Mutations in an antibody Fv designed against a Streptomyces CopY family regulator

The target was a CopY family transcriptional regulator from an unclassified Streptomyces, possibly just one domain of it: MADRTTGGAGHSRRRGRGALEAEMLGALRQASTPATVGWVQERLGGDLAYTTVMTILTRLHAKGAVVRERVGQSFQWTLISRGAP

The starting Fv, numbered sequentially along each chain, was: VH: EVQLQESGPSLVKPSQTLSLTCSVTGDSITNDFWSWIRKFPGNKLEYMGYITLDGDTVYHPSLKSRISITRDTSKNQHYLQLSSVTTEDTATYYCANFIGEYWGEGTLVTVSA VL: DIVLTQSPATLSVTPGDSVSLSCRASQSDDIDIHWYQQKSHESPRLLIKYDSQLASGIPSRFSGSGSGTDFTLSINSVETEDFGMYFCQQDYYDSITFGGGTKLEIK

Predicted complex (target, then binder):
């Protein structure tokens, strides 16, 4: 009979500077296509506001870590690829 | 070069709505977030809110019941409306892009009976 | 909300002095600090973004440093054009607030 008790699960801890950005970059690395803000939001557990995710992605773009492309009235986001053939 | 210019009335009566326009040249407003900031007498700055790439808005909690930020992408303008003003809303109003690389010249708005 | 406390409120110096302006945040997690200068009758001017990155066109005598809750704007050899107000601004998620400012004035 498996014991399902795990300590610390299920609460949102405040992340150190850069940890949230690293989580977003990790999510984008797992995306098979350019990602929307909503897709990233869901991948991070959905407890961040849509506008918060958009704001952080915009920060990452300003830092040169991601690119964005307008598709219709919104943007889709991808990592900047290093060492691509 | 990106340039911003605020326009609107310099005098507004209490209980009226303050309406300001920010005209942007040199880039499309759909390529950045655009903000309204005000400076009170005494050199205190307040970040009032911003409009995102998708046209969604984020407002300072103390202003949320009275503030509206909108845009018109065809005119490359964004707008501030602040309703039910009092003399405590007397300030210099600035528009800027999100991280403050570009600022308008600012416009003093006096709220006085 | 994150509160930014700037100190000192006023700093009186002679041109040529090197100075440090303090900005302390009430919370430390995932916060970026930007620094602005505002001279009389001018709009704010971005000096430092993301804690330590010098903004375009800003002289190298300005620098930013810090981590956690304590952030510093340094001016090496203050020039006469540097007098005015200095503000820090935080960017935490979608919460954006300014510090109360430090006035840099001639002694």
């Amino acid at each position: 009979m498996a014991d399902r008790t795990t300590g610390g699960a299920g609460h949102s801890r405040r992340r150190g500077r850069g940890a949230l950005e690293a989580e977003m970059l990790g999510a984008l690395r797992q995306a098979s296509t350019p990602a929307t803000v909503g897709w990233v939001q869901e991948r991070l557990g959905g407890d961040l506001a849509y506008t918060t995710v958009m704001t952080i992605l915009t920060r990452l773009h300003a830092k040169g870590a991601v690119v964005r492309e307008r598709v219709g009235q919104s943007f889709q986001w991808t990592l900047i690829s290093r060492g691509a053939p | 070069e990106v340039q911003l210019q605020e326009s609107g009335p310099s005098l507004v009566k209490p209980s009226q709505t303050l309406s300001l326009t920010c005209s942007v040249t040199g880039d499309s407003i759909t390529n950045d977030f655009w903000s309204w900031i005000r400076k009170f007498p005494g050199n205190k700055l307040e970040y009032m809110g911003y409009i995102t790439l998708d046209g969604d808005t984020v407002y300072h909690p103390s202003l949320k019941s009275r503030i509206s930020i909108t845009r018109d992408t065809s005119k490359n303008q964004h707008y501030l409306q602040l309703s039910s003003v009092t003399t405590e809303d007397t300030a210099t109003y600035y528009c800027a892009n999100f991280i403050g690389e570009y600022w308008g010249e600012g416009t003093l708005v006096t709220v006085s009976a | 909300d994150i509160v930014l406390t700037q100190s000192p409120a006023t700093l009186s110096v002679t041109p040529g002095d090197s100075v440090s302006l303090s900005c302390r945040a009430s919370q430390s997690d995932d916060i970026d600090i930007h620094w602005y200068q505002q001279k009389s009758h001018e709009s704010p001017r971005l000096l430092i973004k993301y804690d330590s990155q010098l903004a375009s066109g800003i002289p190298s005598r300005f620098s930013g440093s810090g981590s956690g809750t304590d952030f510093t704007l340094s001016i090496n050899s203050v020039e006469t054009e540097d007098f005015g107000m200095y503000f820090c601004q935080q960017d935490y998620y979608d919460s954006i607030t300014f510090g109360g400012g430090t006035k840099l004035e001639i002694k």

All structures and effects here were computed by comparing predicted interfaces, and none was measured.

The first candidate changed heavy-chain isoleucine 99 to glutamate in CDR-H3 and was predicted to strengthen binding. Ile99 had made no consistent contact, whereas Glu99 rested against target Ala62. The antibody also shifted on the target, and heavy-chain Val58 lost its contact with target Thr51. No new salt bridge appeared, so the gain may have come from the added packing or the adjusted pose. Glu99 became part of the parent sequence.

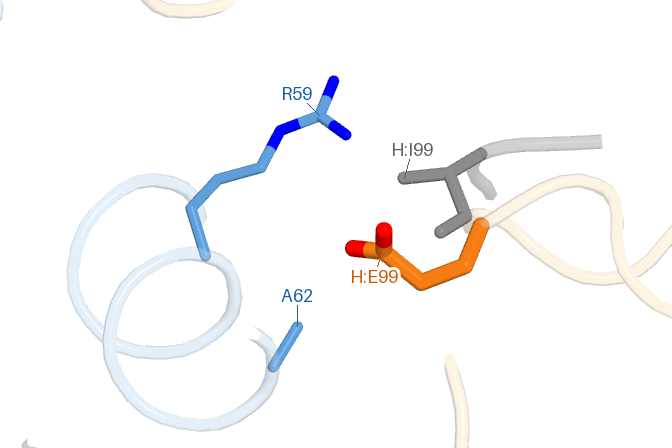
Heavy-chain isoleucine 99 (gray) to glutamate (orange), with target Arg59 and Ala62 in blue. In every panel, a dashed line is a polar contact in that particular model; the text goes by what most predictions agree on, which may be fewer bonds.

Mutating heavy-chain phenylalanine 33 to glycine in CDR-H1 was predicted to weaken binding greatly. The ring had lain across Met54, Thr55 and Thr58 on a target helix, and without it the antibody could not be placed reliably. Glycine has no side chain to cover that surface, which probably removed an anchor. Phe33 stayed.

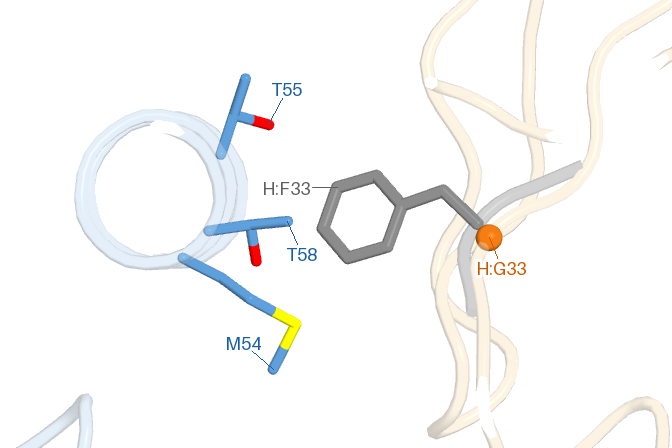
Heavy-chain phenylalanine 33 to glycine, overlaid on the parent's pose, with target Met54, Thr55 and Thr58.

At the same position, heavy-chain phenylalanine 33 to tyrosine weakened predicted binding sharply and was discarded. Again no dependable binding arrangement emerged. Tyrosine adds only a hydroxyl, so the site may be too snug for it or unable to satisfy a buried polar group. Together, the two mutations suggested a need for a large, nonpolar side chain.

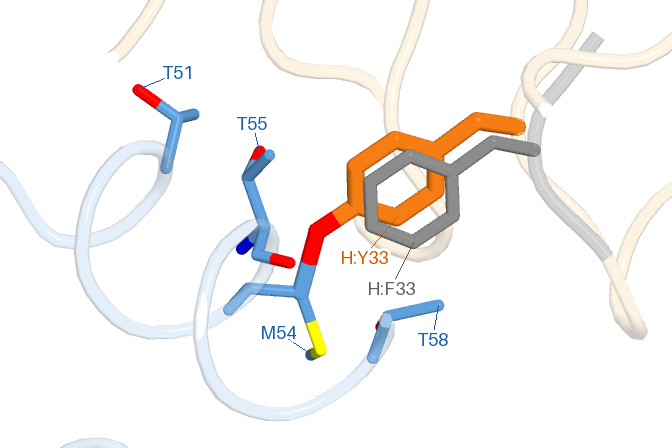
Heavy-chain phenylalanine 33 to tyrosine, with target Thr51, Met54, Thr55 and Thr58.

In CDR-H2, heavy-chain leucine 53 to phenylalanine was predicted to strengthen binding. Both side chains touched target Met54, Arg68, Phe75 and Trp77, where the helix meets the strands. The larger ring plausibly filled this partly aromatic patch more completely. The pose also moved, and heavy-chain Asp56 gained a hydrogen bond to target Thr51. Phe53 joined Glu99 in the parent sequence.

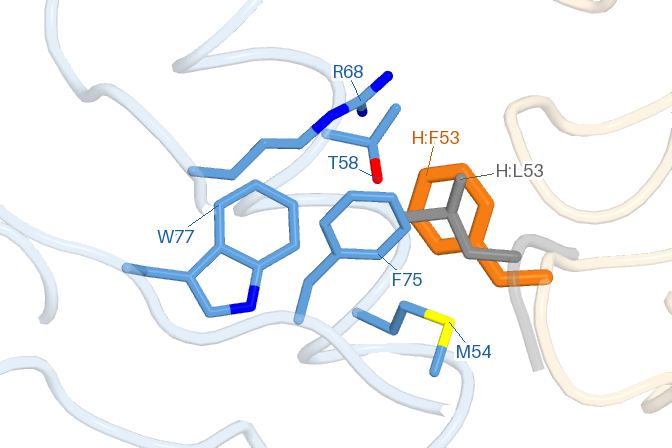
Heavy-chain leucine 53 to phenylalanine, with target Met54, Thr58, Arg68, Phe75 and Trp77.

Light-chain aspartate 32 to asparagine, in CDR-L1, left predicted binding about the same. The aspartate had formed salt bridges with target Arg17 and Lys63 while sitting near the like charge of target Glu21. Asparagine hydrogen-bonded to both basic residues instead, so lost attraction may have been offset by relieved repulsion. The heavy-chain Asp56 hydrogen bond also disappeared. The mutation was not kept.

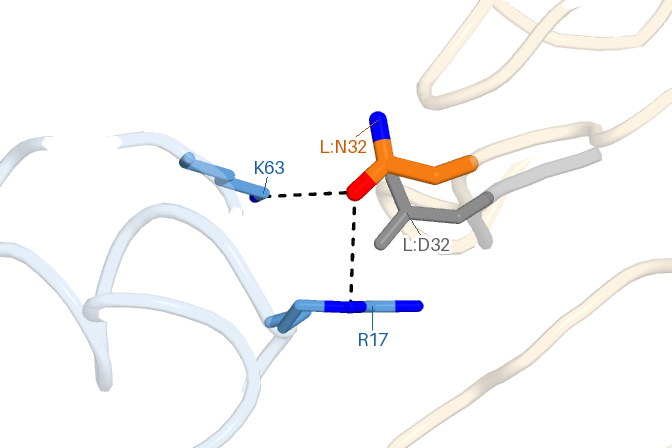
Light-chain aspartate 32 to asparagine, with target Arg17 and Lys63.

The next candidate, heavy-chain tyrosine 50 to isoleucine in CDR-H2, was predicted to bind far more weakly. Tyrosine had hydrogen-bonded to target Thr55, which the shorter, nonpolar isoleucine hardly reached, and that likely explained part of the cost. Heavy-chain Val58 regained its contact with target Thr51, but heavy-chain Asp56 and light-chain Asp30 and Tyr50 lost contacts. The parent sequence kept its tyrosine.

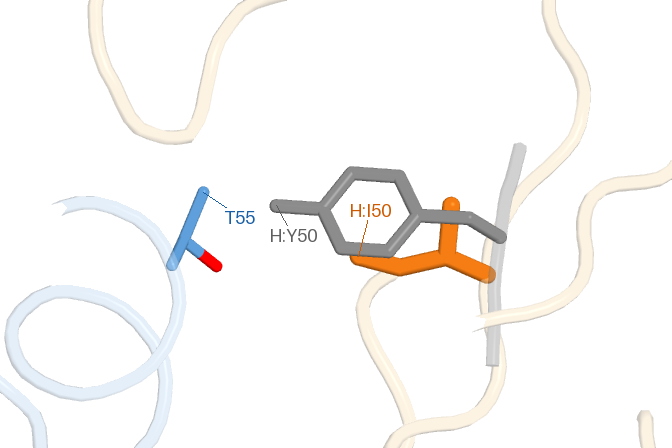
Heavy-chain tyrosine 50 to isoleucine, with target Thr55.

Changing light-chain tyrosine 93 to valine in CDR-L3 made little difference to predicted binding. Valine still touched target Arg17 and Thr52 but gave up Leu20 and Ile56, and the heavy-chain Asp56 hydrogen bond was lost. The ring's extra reach apparently added little. Valine was not adopted.

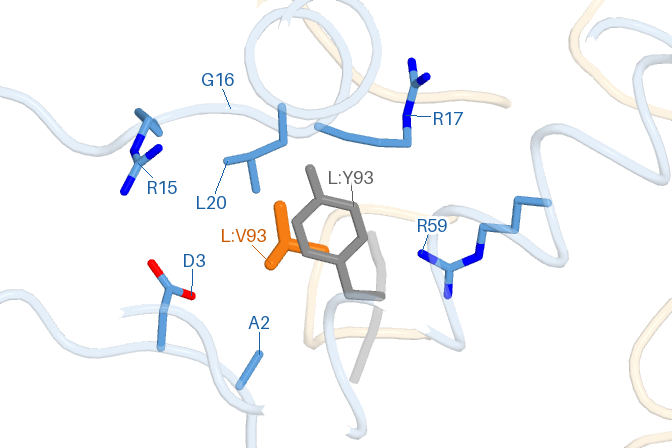
Light-chain tyrosine 93 to valine, with target residues including Arg17, Leu20 and Arg59.

With heavy-chain threonine 52 to glycine, in CDR-H2, predicted binding weakened greatly. Threonine had sat against target Met54, while glycine made no lasting contact. The losses spread along the heavy chain: Asn31 lost its backbone hydrogen bond to target Arg68, Asp56 its bond to target Thr51, and Glu99 its contact with target Ala62. Glycine may have loosened a loop that helped seat the whole domain, and it was rejected.

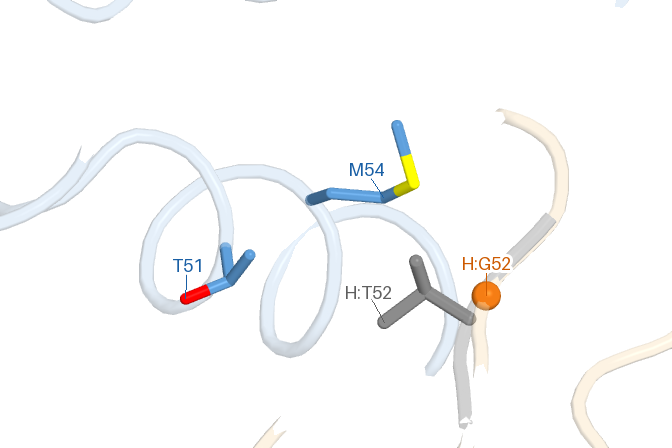
Heavy-chain threonine 52 to glycine, with target Thr51 and Met54.

Further along that loop, heavy-chain aspartate 56 to tyrosine was predicted to be roughly neutral. The hydrogen bond to target Thr51 gave way to packing against target Tyr50 and Thr51, and heavy-chain Asp54 also settled against target Tyr50. This looked like an even exchange, and the parent sequence was unchanged.

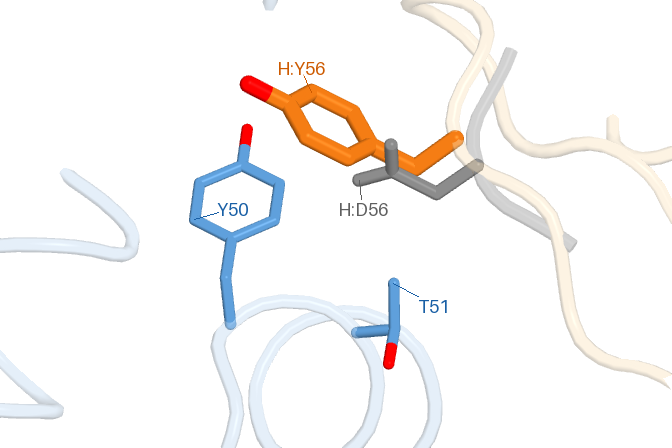
Heavy-chain aspartate 56 to tyrosine, with target Tyr50 and Thr51.

Light-chain aspartate 30 to phenylalanine, in CDR-L1, had no clear effect on predicted binding and was set aside. Both residues lay against Arg17 and Gly18 in a target loop, but phenylalanine lacked the backbone hydrogen bond to Arg17. Light-chain Asp32 stopped packing against that arginine, and the heavy-chain Asp56 bond dropped out. This part of the interface seemed to accept quite different chemistries.

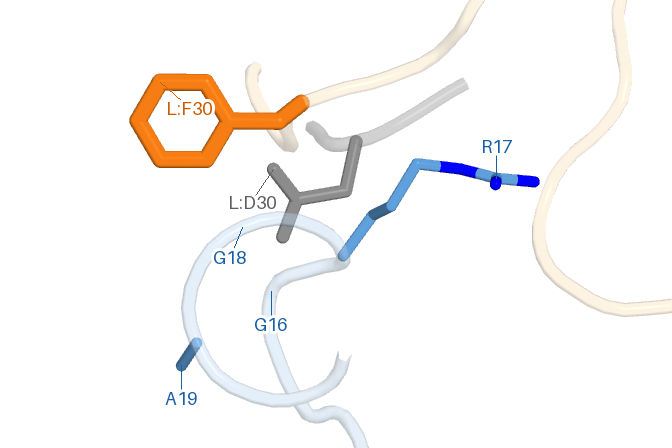
Light-chain aspartate 30 to phenylalanine, with target Gly16, Arg17, Gly18 and Ala19.

Back in CDR-H2, heavy-chain tyrosine 50 to lysine was predicted to weaken binding. Lysine preserved the hydrogen bond to target Thr55, but the pose shifted, light-chain Asp29 gained a salt bridge to target Arg14, and heavy-chain Asp56 lost its bond. Since lysine cost less than isoleucine had, the hydrogen bond and the aromatic ring probably both mattered. Tyrosine was retained.

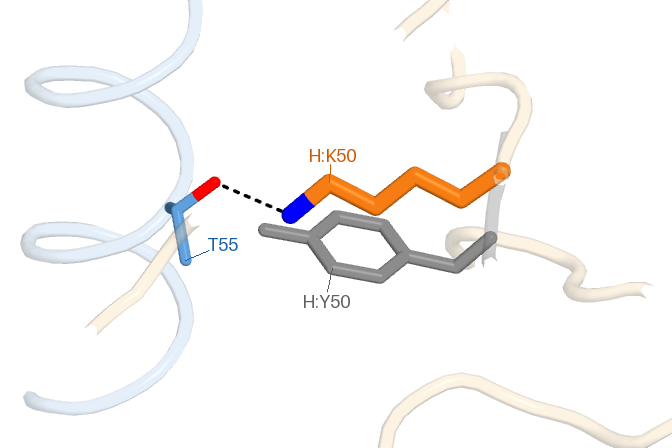
Heavy-chain tyrosine 50 to lysine, with target Thr55.

For light-chain aspartate 94 to threonine, in CDR-L3, the prediction was stronger binding. Aspartate had not consistently engaged the target, whereas threonine nestled against target Thr52 and Thr55. A neutral side chain with a methyl group is easier to bury than a carboxylate, which may be why it suited this uncharged patch. Thr94 was carried forward.

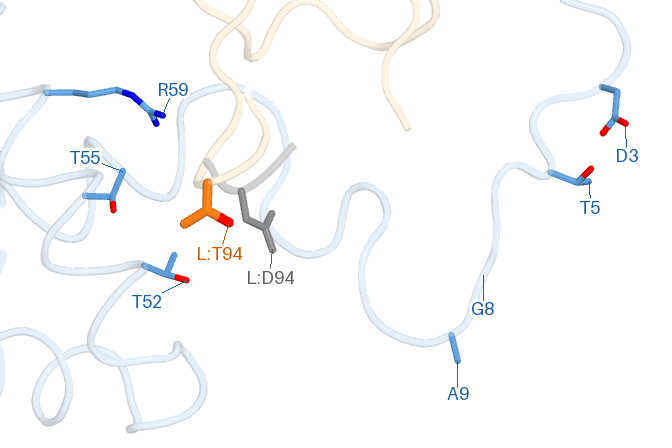
Light-chain aspartate 94 to threonine, with target residues including Thr52, Thr55 and Arg59.

In the same loop, light-chain aspartate 91 to glutamate left predicted binding essentially unchanged. Either acid lay against target Arg59 and formed a salt bridge with it, so the flexible arginine presumably accommodated the extra length. Asp91 remained.

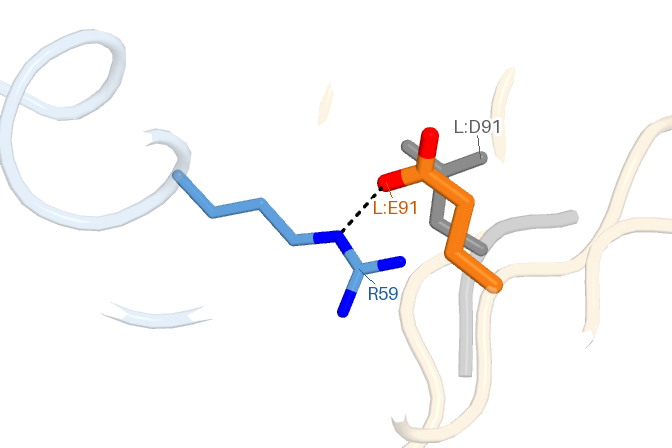
Light-chain aspartate 91 to glutamate, with target Arg59.

The neighbouring mutation, light-chain tyrosine 92 to glutamate, was predicted to neither strengthen nor weaken binding appreciably. Tyrosine had only grazed target Arg59, while glutamate formed a salt bridge with target Arg14, and heavy-chain Glu99 gained one with Arg59. Light-chain Tyr93 traded its backbone hydrogen bond to target Arg59 for contacts with Arg17, and light-chain Thr94 lost touch with target Thr52. Gains and losses may have cancelled, and the candidate was not taken up.

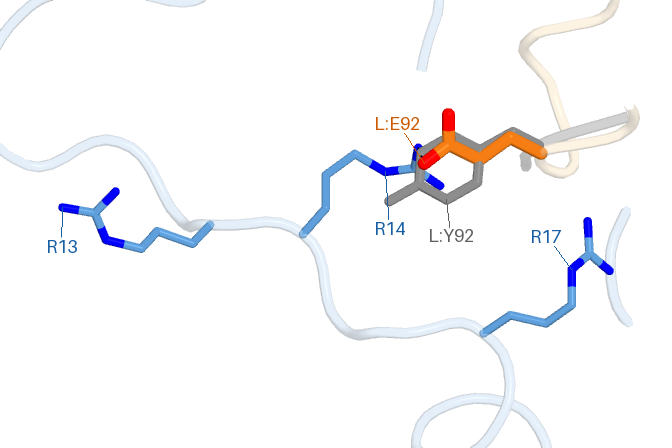
Light-chain tyrosine 92 to glutamate, with target Arg13, Arg14 and Arg17.

In CDR-L2, light-chain tyrosine 50 to methionine weakened predicted binding and was dropped. Both side chains touched target Ala62 and Lys63, so the contacts did not explain the result. A flat, rigid ring may simply have covered that surface better.

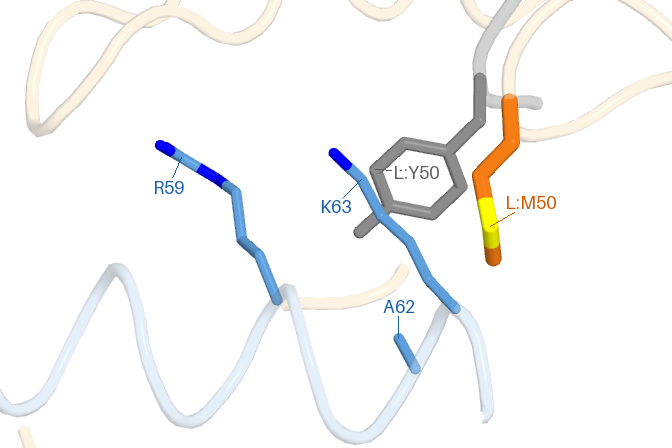
Light-chain tyrosine 50 to methionine, with target Arg59, Ala62 and Lys63.

Light-chain isoleucine 96 to methionine, in CDR-L3, was predicted to bind about as well as the parent sequence and was not kept. Each residue only brushed target Arg59. The heavy-chain Asp56 hydrogen bond vanished, as it had in several other neutral candidates, suggesting that it contributed little.

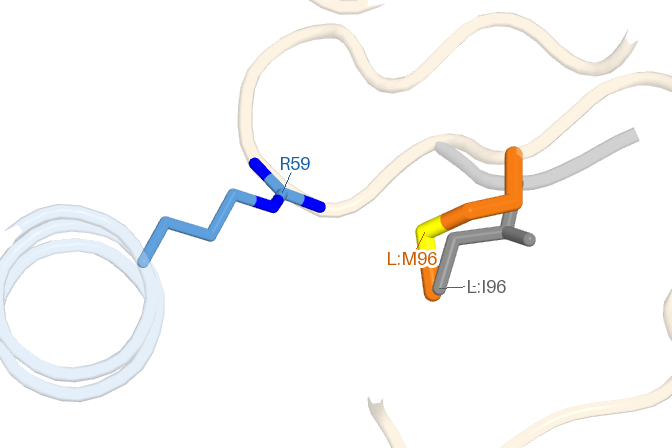
Light-chain isoleucine 96 to methionine, with target Arg59.

The best design combined heavy-chain isoleucine 99 to glutamate, heavy-chain leucine 53 to phenylalanine and light-chain aspartate 94 to threonine. Its interface was modelled with confidence, and it was predicted to bind far more strongly than the starting Fv.

Its sequence was: VH: EVQLQESGPSLVKPSQTLSLTCSVTGDSITNDFWSWIRKFPGNKLEYMGYITFDGDTVYHPSLKSRISITRDTSKNQHYLQLSSVTTEDTATYYCANFEGEYWGEGTLVTVSA VL: DIVLTQSPATLSVTPGDSVSLSCRASQSDDIDIHWYQQKSHESPRLLIKYDSQLASGIPSRFSGSGSGTDFTLSINSVETEDFGMYFCQQDYYTSITFGGGTKLEIK

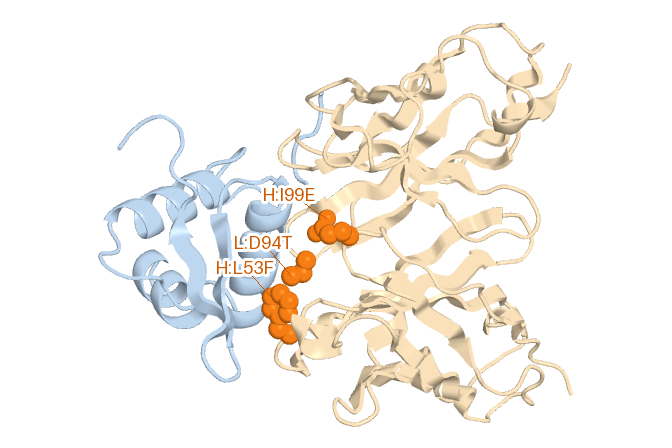
The final complex, with the target in pale blue, the antibody in pale orange and the mutated side chains as orange spheres.

Overall, the predictions favored close packing along the target helix from Thr52 to Lys63 and against the adjoining strands. On the heavy chain, that meant phenylalanine at 33 over target Met54, Thr55 and Thr58, and phenylalanine at 53 against target Phe75 and Trp77. It also meant tyrosine at 50 hydrogen-bonding to target Thr55, threonine at 52 against target Met54, and glutamate at 99 beside target Ala62. On the light chain, they favored tyrosine at 50 over target Ala62 and Lys63, and a small, neutral threonine at 94 against target Thr52 and Thr55. Either acid served at light-chain 91 opposite target Arg59.

Heavy-chain 56 and light-chain 30, 32, 92, 93 and 96 each tolerated the one substitution tried, and extra salt bridges did not guarantee a gain. The predictions argued against glycine at heavy-chain 33 or 52, a hydroxyl on the ring at heavy-chain 33, and a nonaromatic replacement for Tyr50 in either antibody chain.